Q: The target is the ribosome assembly RNA-binding protein YhbY from Bacillota: MLTGKQKSFLRSLANTMEPIIQVGKGGVTETVASAVDQALIARELVKISVLNNCLEPVDAVAQDLVKATDSELVQQLGKKILLYRHNPDNPVINFSSGQ

The starting nanobody, numbered sequentially along its chain, is: QVQLVESGGGLVQAGGSLRLSCAASGRTLDDYGVGWYRQAPGKQRELVAAINIDGMTLYGDFVKGRFTISRGNAKNTVYLQMNSLSVEDTAVYYCAAWDHPPEDDDDYDDSSEVYWGQGTQVTVSS

Here is the predicted structure of the unmutated complex.
Amino acid sequence: MLTGKQKSFLRSLANTMEPIIQVGKGGVTETVASAVDQALIARELVKISVLNNCLEPVDAVAQDLVKATDSELVQQLGKKILLYRHNPDNPVINFSSGQ
Amino acid sequence: QVQLVESGGGLVQAGGSLRLSCAASGRTLDDYGVGWYRQAPGKQRELVAAINIDGMTLYGDFVKGRFTISRGNAKNTVYLQMNSLSVEDTAVYYCAAWDHPPEDDDDYDDSSEVYWGQGTQVTVSS
């Protein structure tokens, strides 16, 4: 579970990140959940956009993705969702403070 | 308000190393999050590495342990050590800095400013 400082770090990066996964008319399908899962394996931190044609509220999309991928919601702002999941086999994020 | 200058780019053979430097003009970087980004022709700019004021780091998935972001002993400098370079690393590399967000502000990005440097060219030859 992320601490406040950890979430603050990850949120600070949101403006510099482009979404790599889009949720459209079909909502959170098995294909979308699988794409998010693979992105979390590779990157630990994934930005997702909810398209205007998506019939589900952004809150529902976020909750569905968190459940489907066993990830943690870092930020939900407008139509953007930021998810985190630690990958102990190949971590790319280091939360250790420099002492 | 923060002016950033990148240096250390250049031409290097595949397998070689470069160390990029990002220096703030007349100000410190120790109160800022700092990141390195790159953009190759025809591609979107992508995050290479980031470090916050607490020393937490993030690396792009393509880095695969080859690069290291660090803060210099001088408070106005951040480095990117790049090892085992390949042709795919050829790009303009940019430094960016931003204010550290409050822990309890879920709406941080509405108020954040990102300061960008001019970029430094890295070219990796085969």
């Amino acid at each position: 579970m992320l601490t406040g400082k950890q979430k603050s770090f990850l949120r600070s990066l949101a403006n510099t990140m482009e979404p790599i996964i889009q949720v459209g008319k079909g909502g959170v399908t098995e294909t979308v959940a699988s794409a998010v899962d693979q992105a979390l394996i590779a990157r630990e931190l994934v930005k997702i956009s909810v398209l205007n044609n998506c019939l589900e509220p952004v809150d529902a999309v976020a909750q569905d993705l968190v459940k489907a991928t066993d990830s943690e919601l870092v930020q939900q702002l407008g139509k953007k969702i930021l998810l985190y999941r630690h990958n102990p086999d190949n971590p790319v994020i280091n939360f250790s403070s420099g002492q | 308000q923060v002016q950033l200058v990148e240096s250390g780019g250049g031409l290097v053979q595949a397998g070689g190393s470069l160390r990029l430097s990002c220096a703030a003009s007349g100000r410190t970087l120790d109160d800022y999050g700092v990141g390195w980004y790159r953009q190759a022709p025809g591609k979107q700019r992508e995050l290479v590495a980031a470090i916050n004021i607490d020393g937490m780091t993030l690396y792009g998935d393509f880095v695969k342990g080859r690069f290291t972001i660090s803060r210099g002993n001088a408070k106005n400098t951040v480095y990117l050590q790049m090892n085992s370079l390949s042709v795919e690393d050829t790009a303009v590399y940019y430094c960016a800095a931003w204010d550290h967000p409050p822990e309890d502000d879920d709406d941080y990005d509405d108020s954040s400013e990102v300061y960008w440097g001019q970029g430094t060219q890295v070219t990796v030859s085969s």

A: Every structure and binding effect here is computed, not measured.

Q: Round one is p.Asn52Gln/p.Thr57Asn in CDR2. Nanobody Asn52 rests against target Phe9, while Thr57 pairs its backbone with target Asn94. What happens?

A: The pair is predicted to be severely damaging, so the starting design remains the baseline. No reliable complex emerges. Longer glutamine may crowd target Phe9, but either mutation could be responsible.

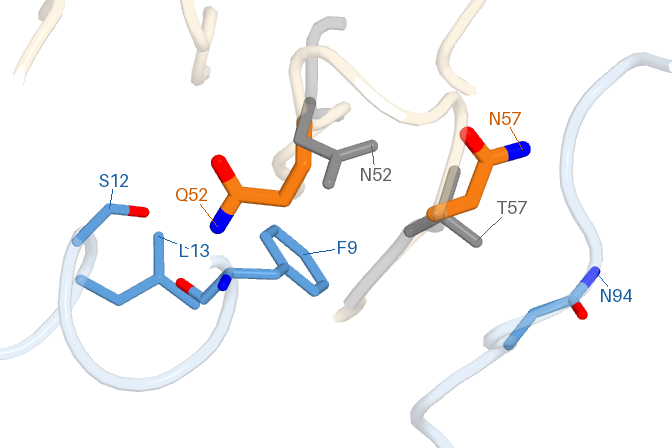
Mutations p.Asn52Gln/p.Thr57Asn overlaid on the baseline pose near target Phe9 and Asn94, with old side chains gray, new ones orange and target residues blue. Here and below, any dashes link polar atoms that lie close in one sampled model; only those that persist from model to model count as bonds in the text.

Q: What about p.His100Leu in CDR3, where histidine grazes target Ser8?

A: It is predicted to be tolerated without benefit, and is not kept. Leucine only brushes target Ser8 and Ser12, probably burying little surface.

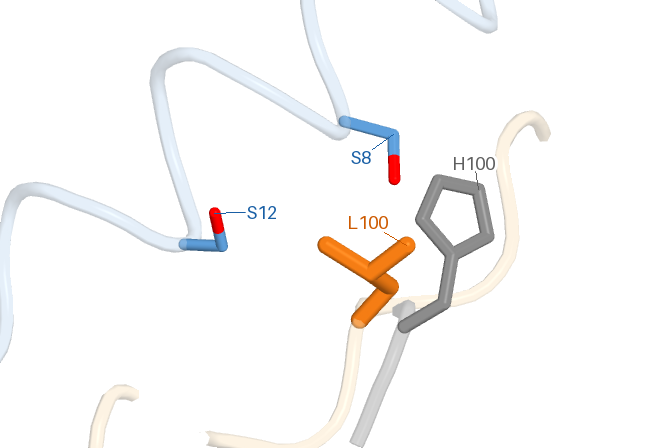
Mutation p.His100Leu beside target Ser8 and Ser12.

Q: Next is p.Leu58Gln/p.Asp105Glu. CDR2's Leu58 nestles among target Phe9, Leu13, Leu45 and Ile93; CDR3's Asp105 skims target Arg11.

A: This is computed to be strongly unfavorable and is dropped. The binding arrangement becomes uncertain. Burying a polar amide among hydrophobic residues could be costly, though neither mutation is tested alone.

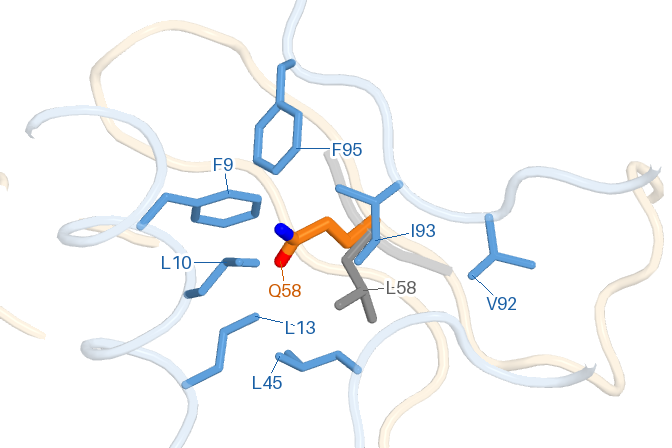
Mutation p.Leu58Gln overlaid on the baseline pose near target Phe9, Leu13, Leu45 and Ile93.

Q: And p.Met56Val/p.Asp106Glu? CDR2's Met56 lies against target Lys5, Gln6, Phe9 and Phe95, and CDR3's Asp106 forms a salt bridge with target Arg11.

A: Together they are predicted to be highly damaging, so the baseline stands. No trustworthy pose results. Short, branched valine may lack methionine's reach, or glutamate may misplace the charge.

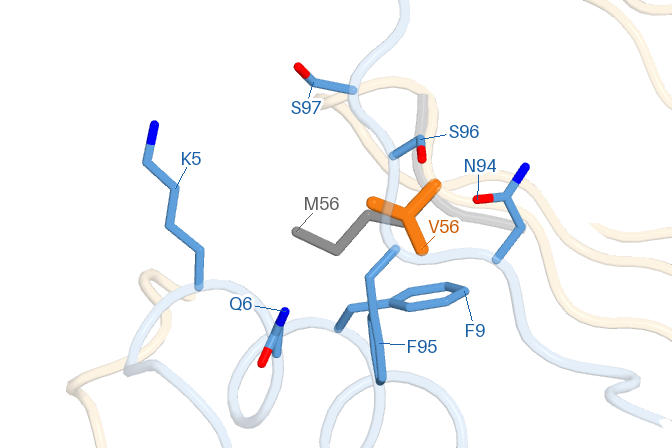
Mutation p.Met56Val overlaid on the baseline pose near target Lys5, Gln6, Phe9 and Phe95.

Q: How does p.Met56Leu alone fare at that same patch?

A: It is computed to be unfavorable, and methionine stays. Leucine retains target Gln6 and Phe9 but loses Lys5 and Phe95, although nanobody Thr57 gains a hydrogen bond to target Ser96. Spanning this patch seems to take a long, flexible side chain.

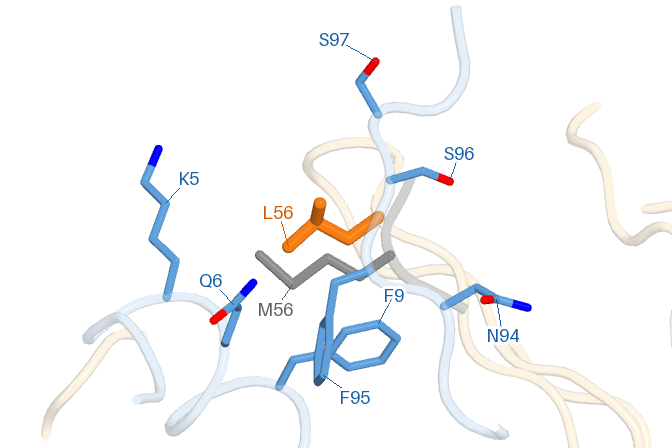
Mutation p.Met56Leu among target Lys5, Gln6, Phe9 and Phe95.

Q: What of p.Asn52Ser, replacing the asparagine against target Phe9?

A: Predicted to be advantageous, it enters the baseline. Serine still contacts target Phe9, and nanobody Asp110 gains a backbone hydrogen bond to target Asn15. A smaller residue may let the surfaces settle together more easily.

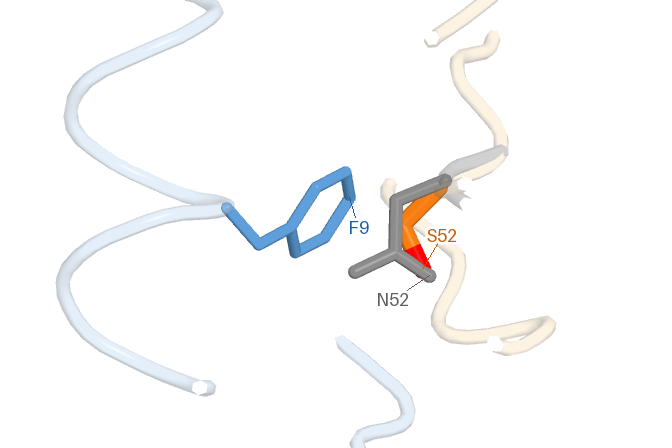
Mutation p.Asn52Ser beside target Phe9.

Q: Now p.Ile53Pro/p.Tyr108Trp. CDR2's Ile53 has no consistent target contact, and CDR3's Tyr108 lightly touches target Arg11, Gln75 and Leu77.

A: The combination is computed to be neutral and is not retained. Proline stays off the target, tryptophan adds only a glancing contact with target Asn15, and nanobody Pro101 stops leaning on target Arg11. Both mutated positions appear peripheral.

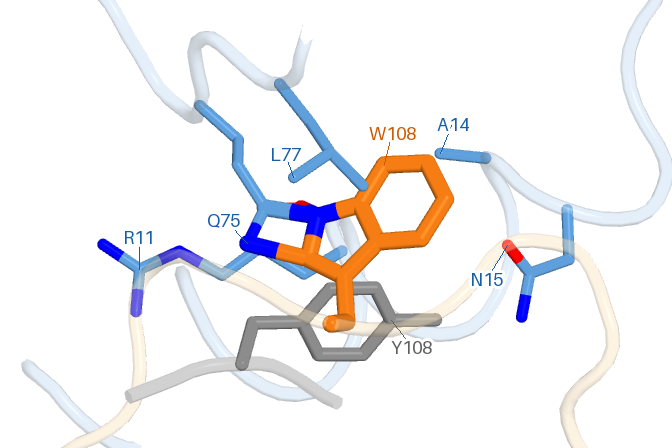
Mutation p.Tyr108Trp near target Arg11, Asn15, Gln75 and Leu77.

Q: Round eight is p.Leu58Ala/p.Asp105Tyr. The leucine meets target Phe9, Leu13, Leu45 and Ile93; the aspartate just reaches target Arg11.

A: This is computed to be favorable, and both carry forward. Alanine keeps only target Phe9, while tyrosine lies against target Arg11. The nanobody loses Pro101's contact with that arginine and Asp110's bond to target Asn15. Less bulk at 58 or a ring against arginine might help, but their contributions cannot be separated.

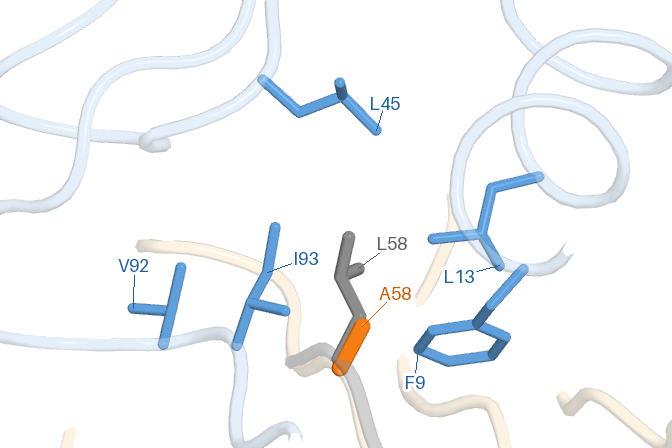
Mutation p.Leu58Ala near target Phe9, Leu13, Leu45 and Ile93.

Q: What follows from p.Ala50Ile/p.Ser112His? CDR2's Ala50 sits against target Phe9, and CDR3's Ser112 grazes target Asn15.

A: They are predicted to be very damaging and are discarded. The complex cannot be placed confidently. Isoleucine may overfill the space beside target Phe9, though histidine could contribute.

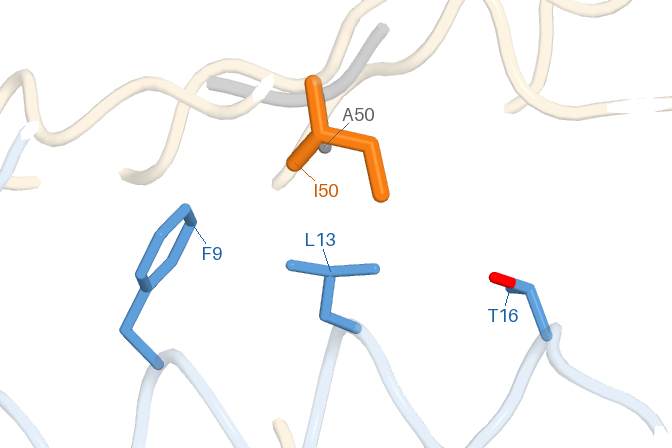
Mutation p.Ala50Ile near target Phe9, Leu13 and Thr16.

Q: And p.Asp110Gly, at a CDR3 position now lacking stable target contact?

A: It is predicted to be tolerated, leaving the baseline unchanged. Nanobody Gly110 and Ser112 gain backbone hydrogen bonds to target Asn15, while Tyr105 comes off target Arg11. These effects may cancel.

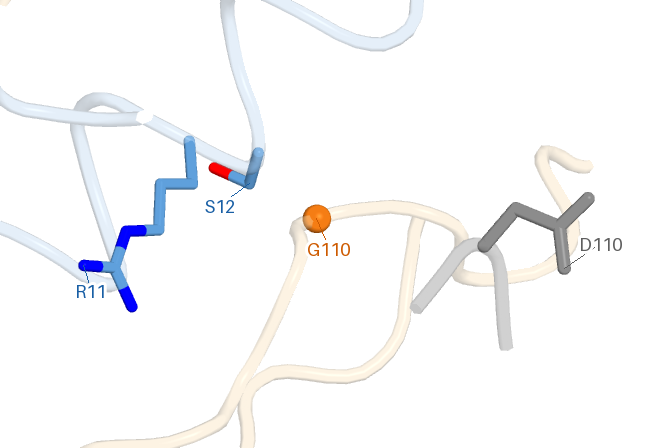
Mutation p.Asp110Gly near target Arg11 and Ser12, with the old nanobody overlaid on the new pose.

Q: What does p.Ala50Trp do, where alanine meets target Phe9?

A: Computed to be strongly unfavorable, it is rejected. No dependable pose remains. As with isoleucine here, the likely problem is too little room.

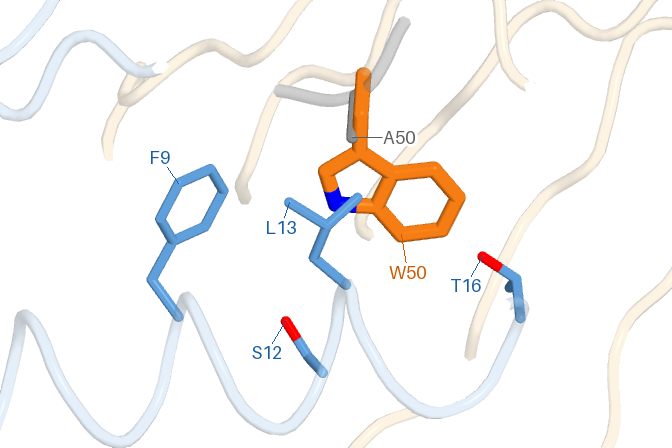
Mutation p.Ala50Trp near target Phe9, Ser12, Leu13 and Thr16.

Q: Next comes p.Ser52Leu/p.Tyr59Phe in CDR2. Serine touches target Phe9, and tyrosine's backbone pairs with that of target Val92.

A: The pair is predicted to be severely damaging and is set aside. It yields no convincing complex. Phenylalanine can make the same backbone bond, so crowding at 52 seems likelier, echoing glutamine there, though this is unproven.

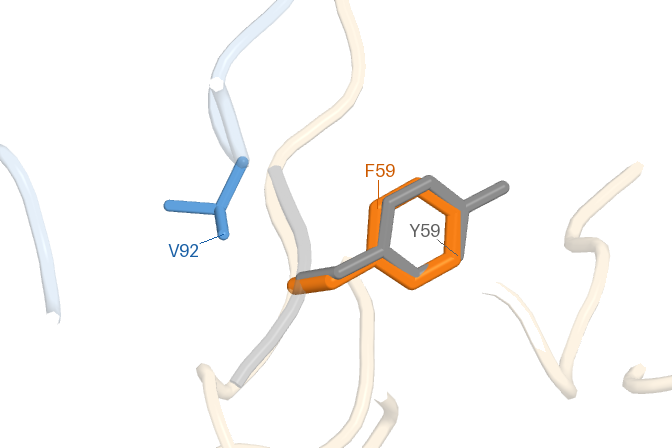
Mutation p.Tyr59Phe overlaid on the baseline pose beside target Val92.

Q: How about p.Ile51Trp? This CDR2 isoleucine only brushes target Phe9.

A: That is computed to be unfavorable, so isoleucine stays. Tryptophan finds no lasting target contact; nanobody Ala58 gains target Ile93, and Tyr105 loses target Arg11. The bulky ring may disturb the nanobody's own packing.

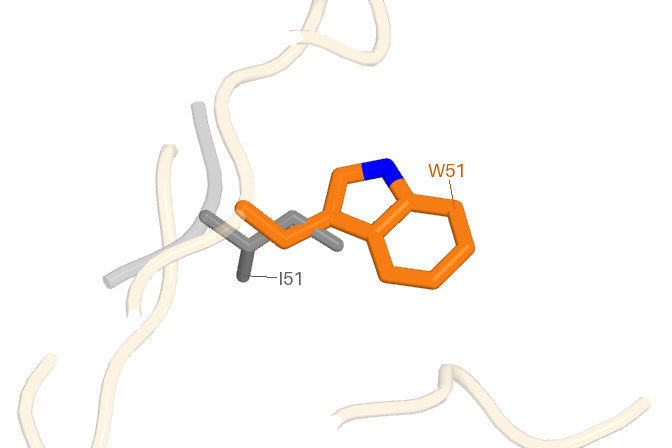
Mutation p.Ile51Trp, with no target residue close enough to show.

Q: And p.His100Thr/p.Tyr105Glu in CDR3? In this baseline, histidine hydrogen-bonds to target Ser8 and contacts Phe9, while tyrosine rests on target Arg11.

A: The two are predicted to be advantageous and join the baseline. Threonine merely grazes target Ser8, and glutamate skims target Arg11, Val74 and Gln75. However, nanobody Pro102 and Glu103 gain backbone hydrogen bonds to target Arg11. The loop may sit better, though neither mutation alone can be credited.

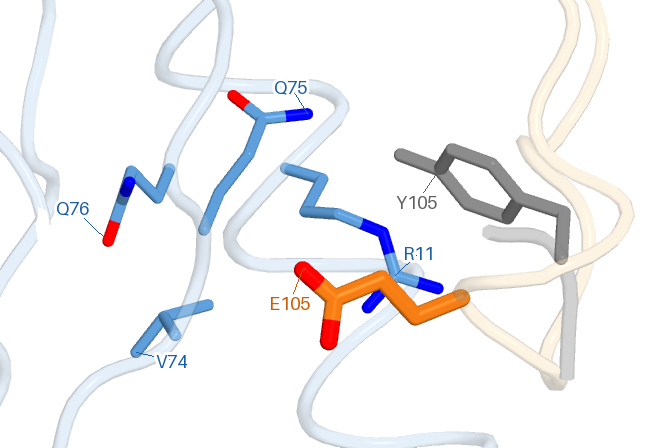
Mutation p.Tyr105Glu near target Arg11, Val74 and Gln75.

Q: What if p.Glu105Asp shortens that glutamate skimming target Arg11, Val74 and Gln75?

A: The change is computed to be neutral, and glutamate remains. Aspartate forms a salt bridge with target Arg11, whose benefit may be offset by the cost of shedding water.

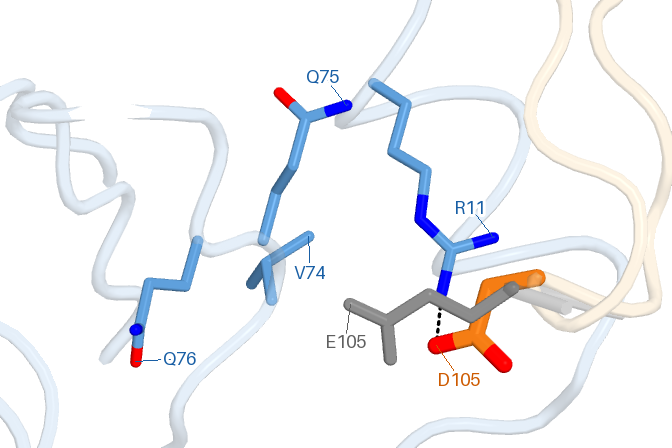
Mutation p.Glu105Asp near target Arg11, Val74 and Gln75.

Q: Then p.Gly33Val/p.Asp110Gly? CDR1's Gly33 has no persistent target contact, and CDR3's Asp110 now brushes target Leu77.

A: This is predicted to be damaging and is not adopted. Valine grazes target Phe9 and Ser12, and glycine target Asn15 and Leu77. The nanobody loses Trp98's hydrogen bond to target Ser12, Pro102's to target Arg11, and Tyr108's contact with target Leu77. Since p.Asp110Gly alone is tolerated on an earlier baseline, valine displacing CDR3 is the likelier cause.

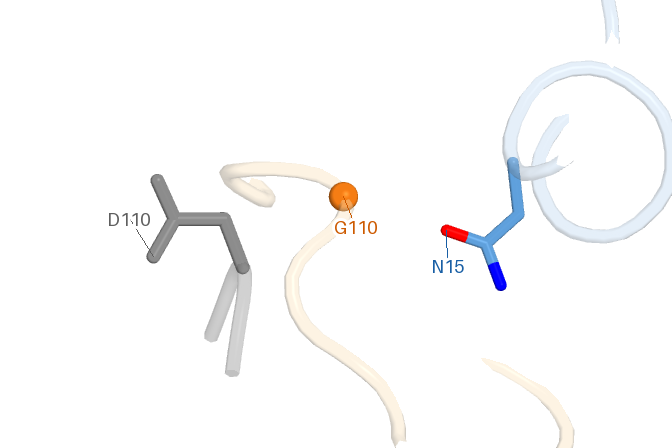
Mutation p.Asp110Gly near target Asn15, with the old nanobody overlaid on the new pose.

Q: Which design comes out best?

A: The round fourteen design, p.Asn52Ser/p.Leu58Ala/p.His100Thr/p.Asp105Glu relative to the start, is computed to be far more favorable than the original: QVQLVESGGGLVQAGGSLRLSCAASGRTLDDYGVGWYRQAPGKQRELVAAISIDGMTAYGDFVKGRFTISRGNAKNTVYLQMNSLSVEDTAVYYCAAWDTPPEDEDDYDDSSEVYWGQGTQVTVSS

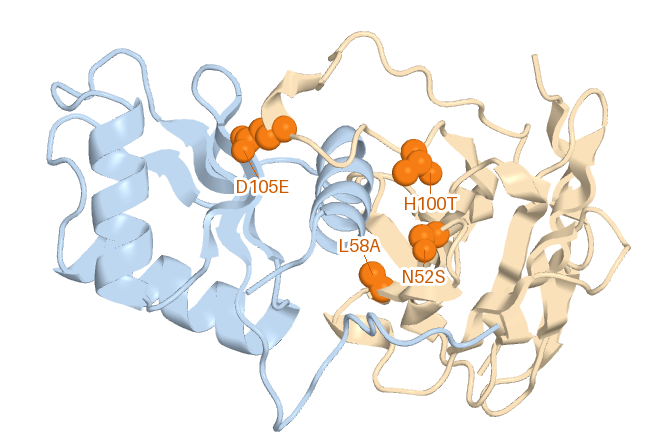
The final complex, with the target pale blue, the nanobody pale orange and side chains differing from the start as orange spheres.

Q: What does this target want from a binder?

A: The predictions favor a close fit around target Phe9, with small nanobody residues at 50 and 52 and flexible Met56 reaching target Lys5, Gln6 and Phe95. Alanine suffices at 58. Nanobody Thr57 and Tyr59 pair their backbones with target Asn94 and Val92, while framework Tyr37 hydrogen-bonds to target Thr16 and framework Asp61 meets target Arg43.

In CDR3, they favor Trp98 bonding to target Ser12, Tyr108 against target Leu77, and a loop shape that presents the backbone of residues 101 to 103 to target Ser8 and Arg11. A salt bridge from 105 adds no evident benefit.

They disfavor bulk at nanobody positions 50 and 51 and branched replacements for Met56. Less certainly, since the evidence comes from paired mutations, they disfavor larger residues at 33 and 52 and glutamine at 58.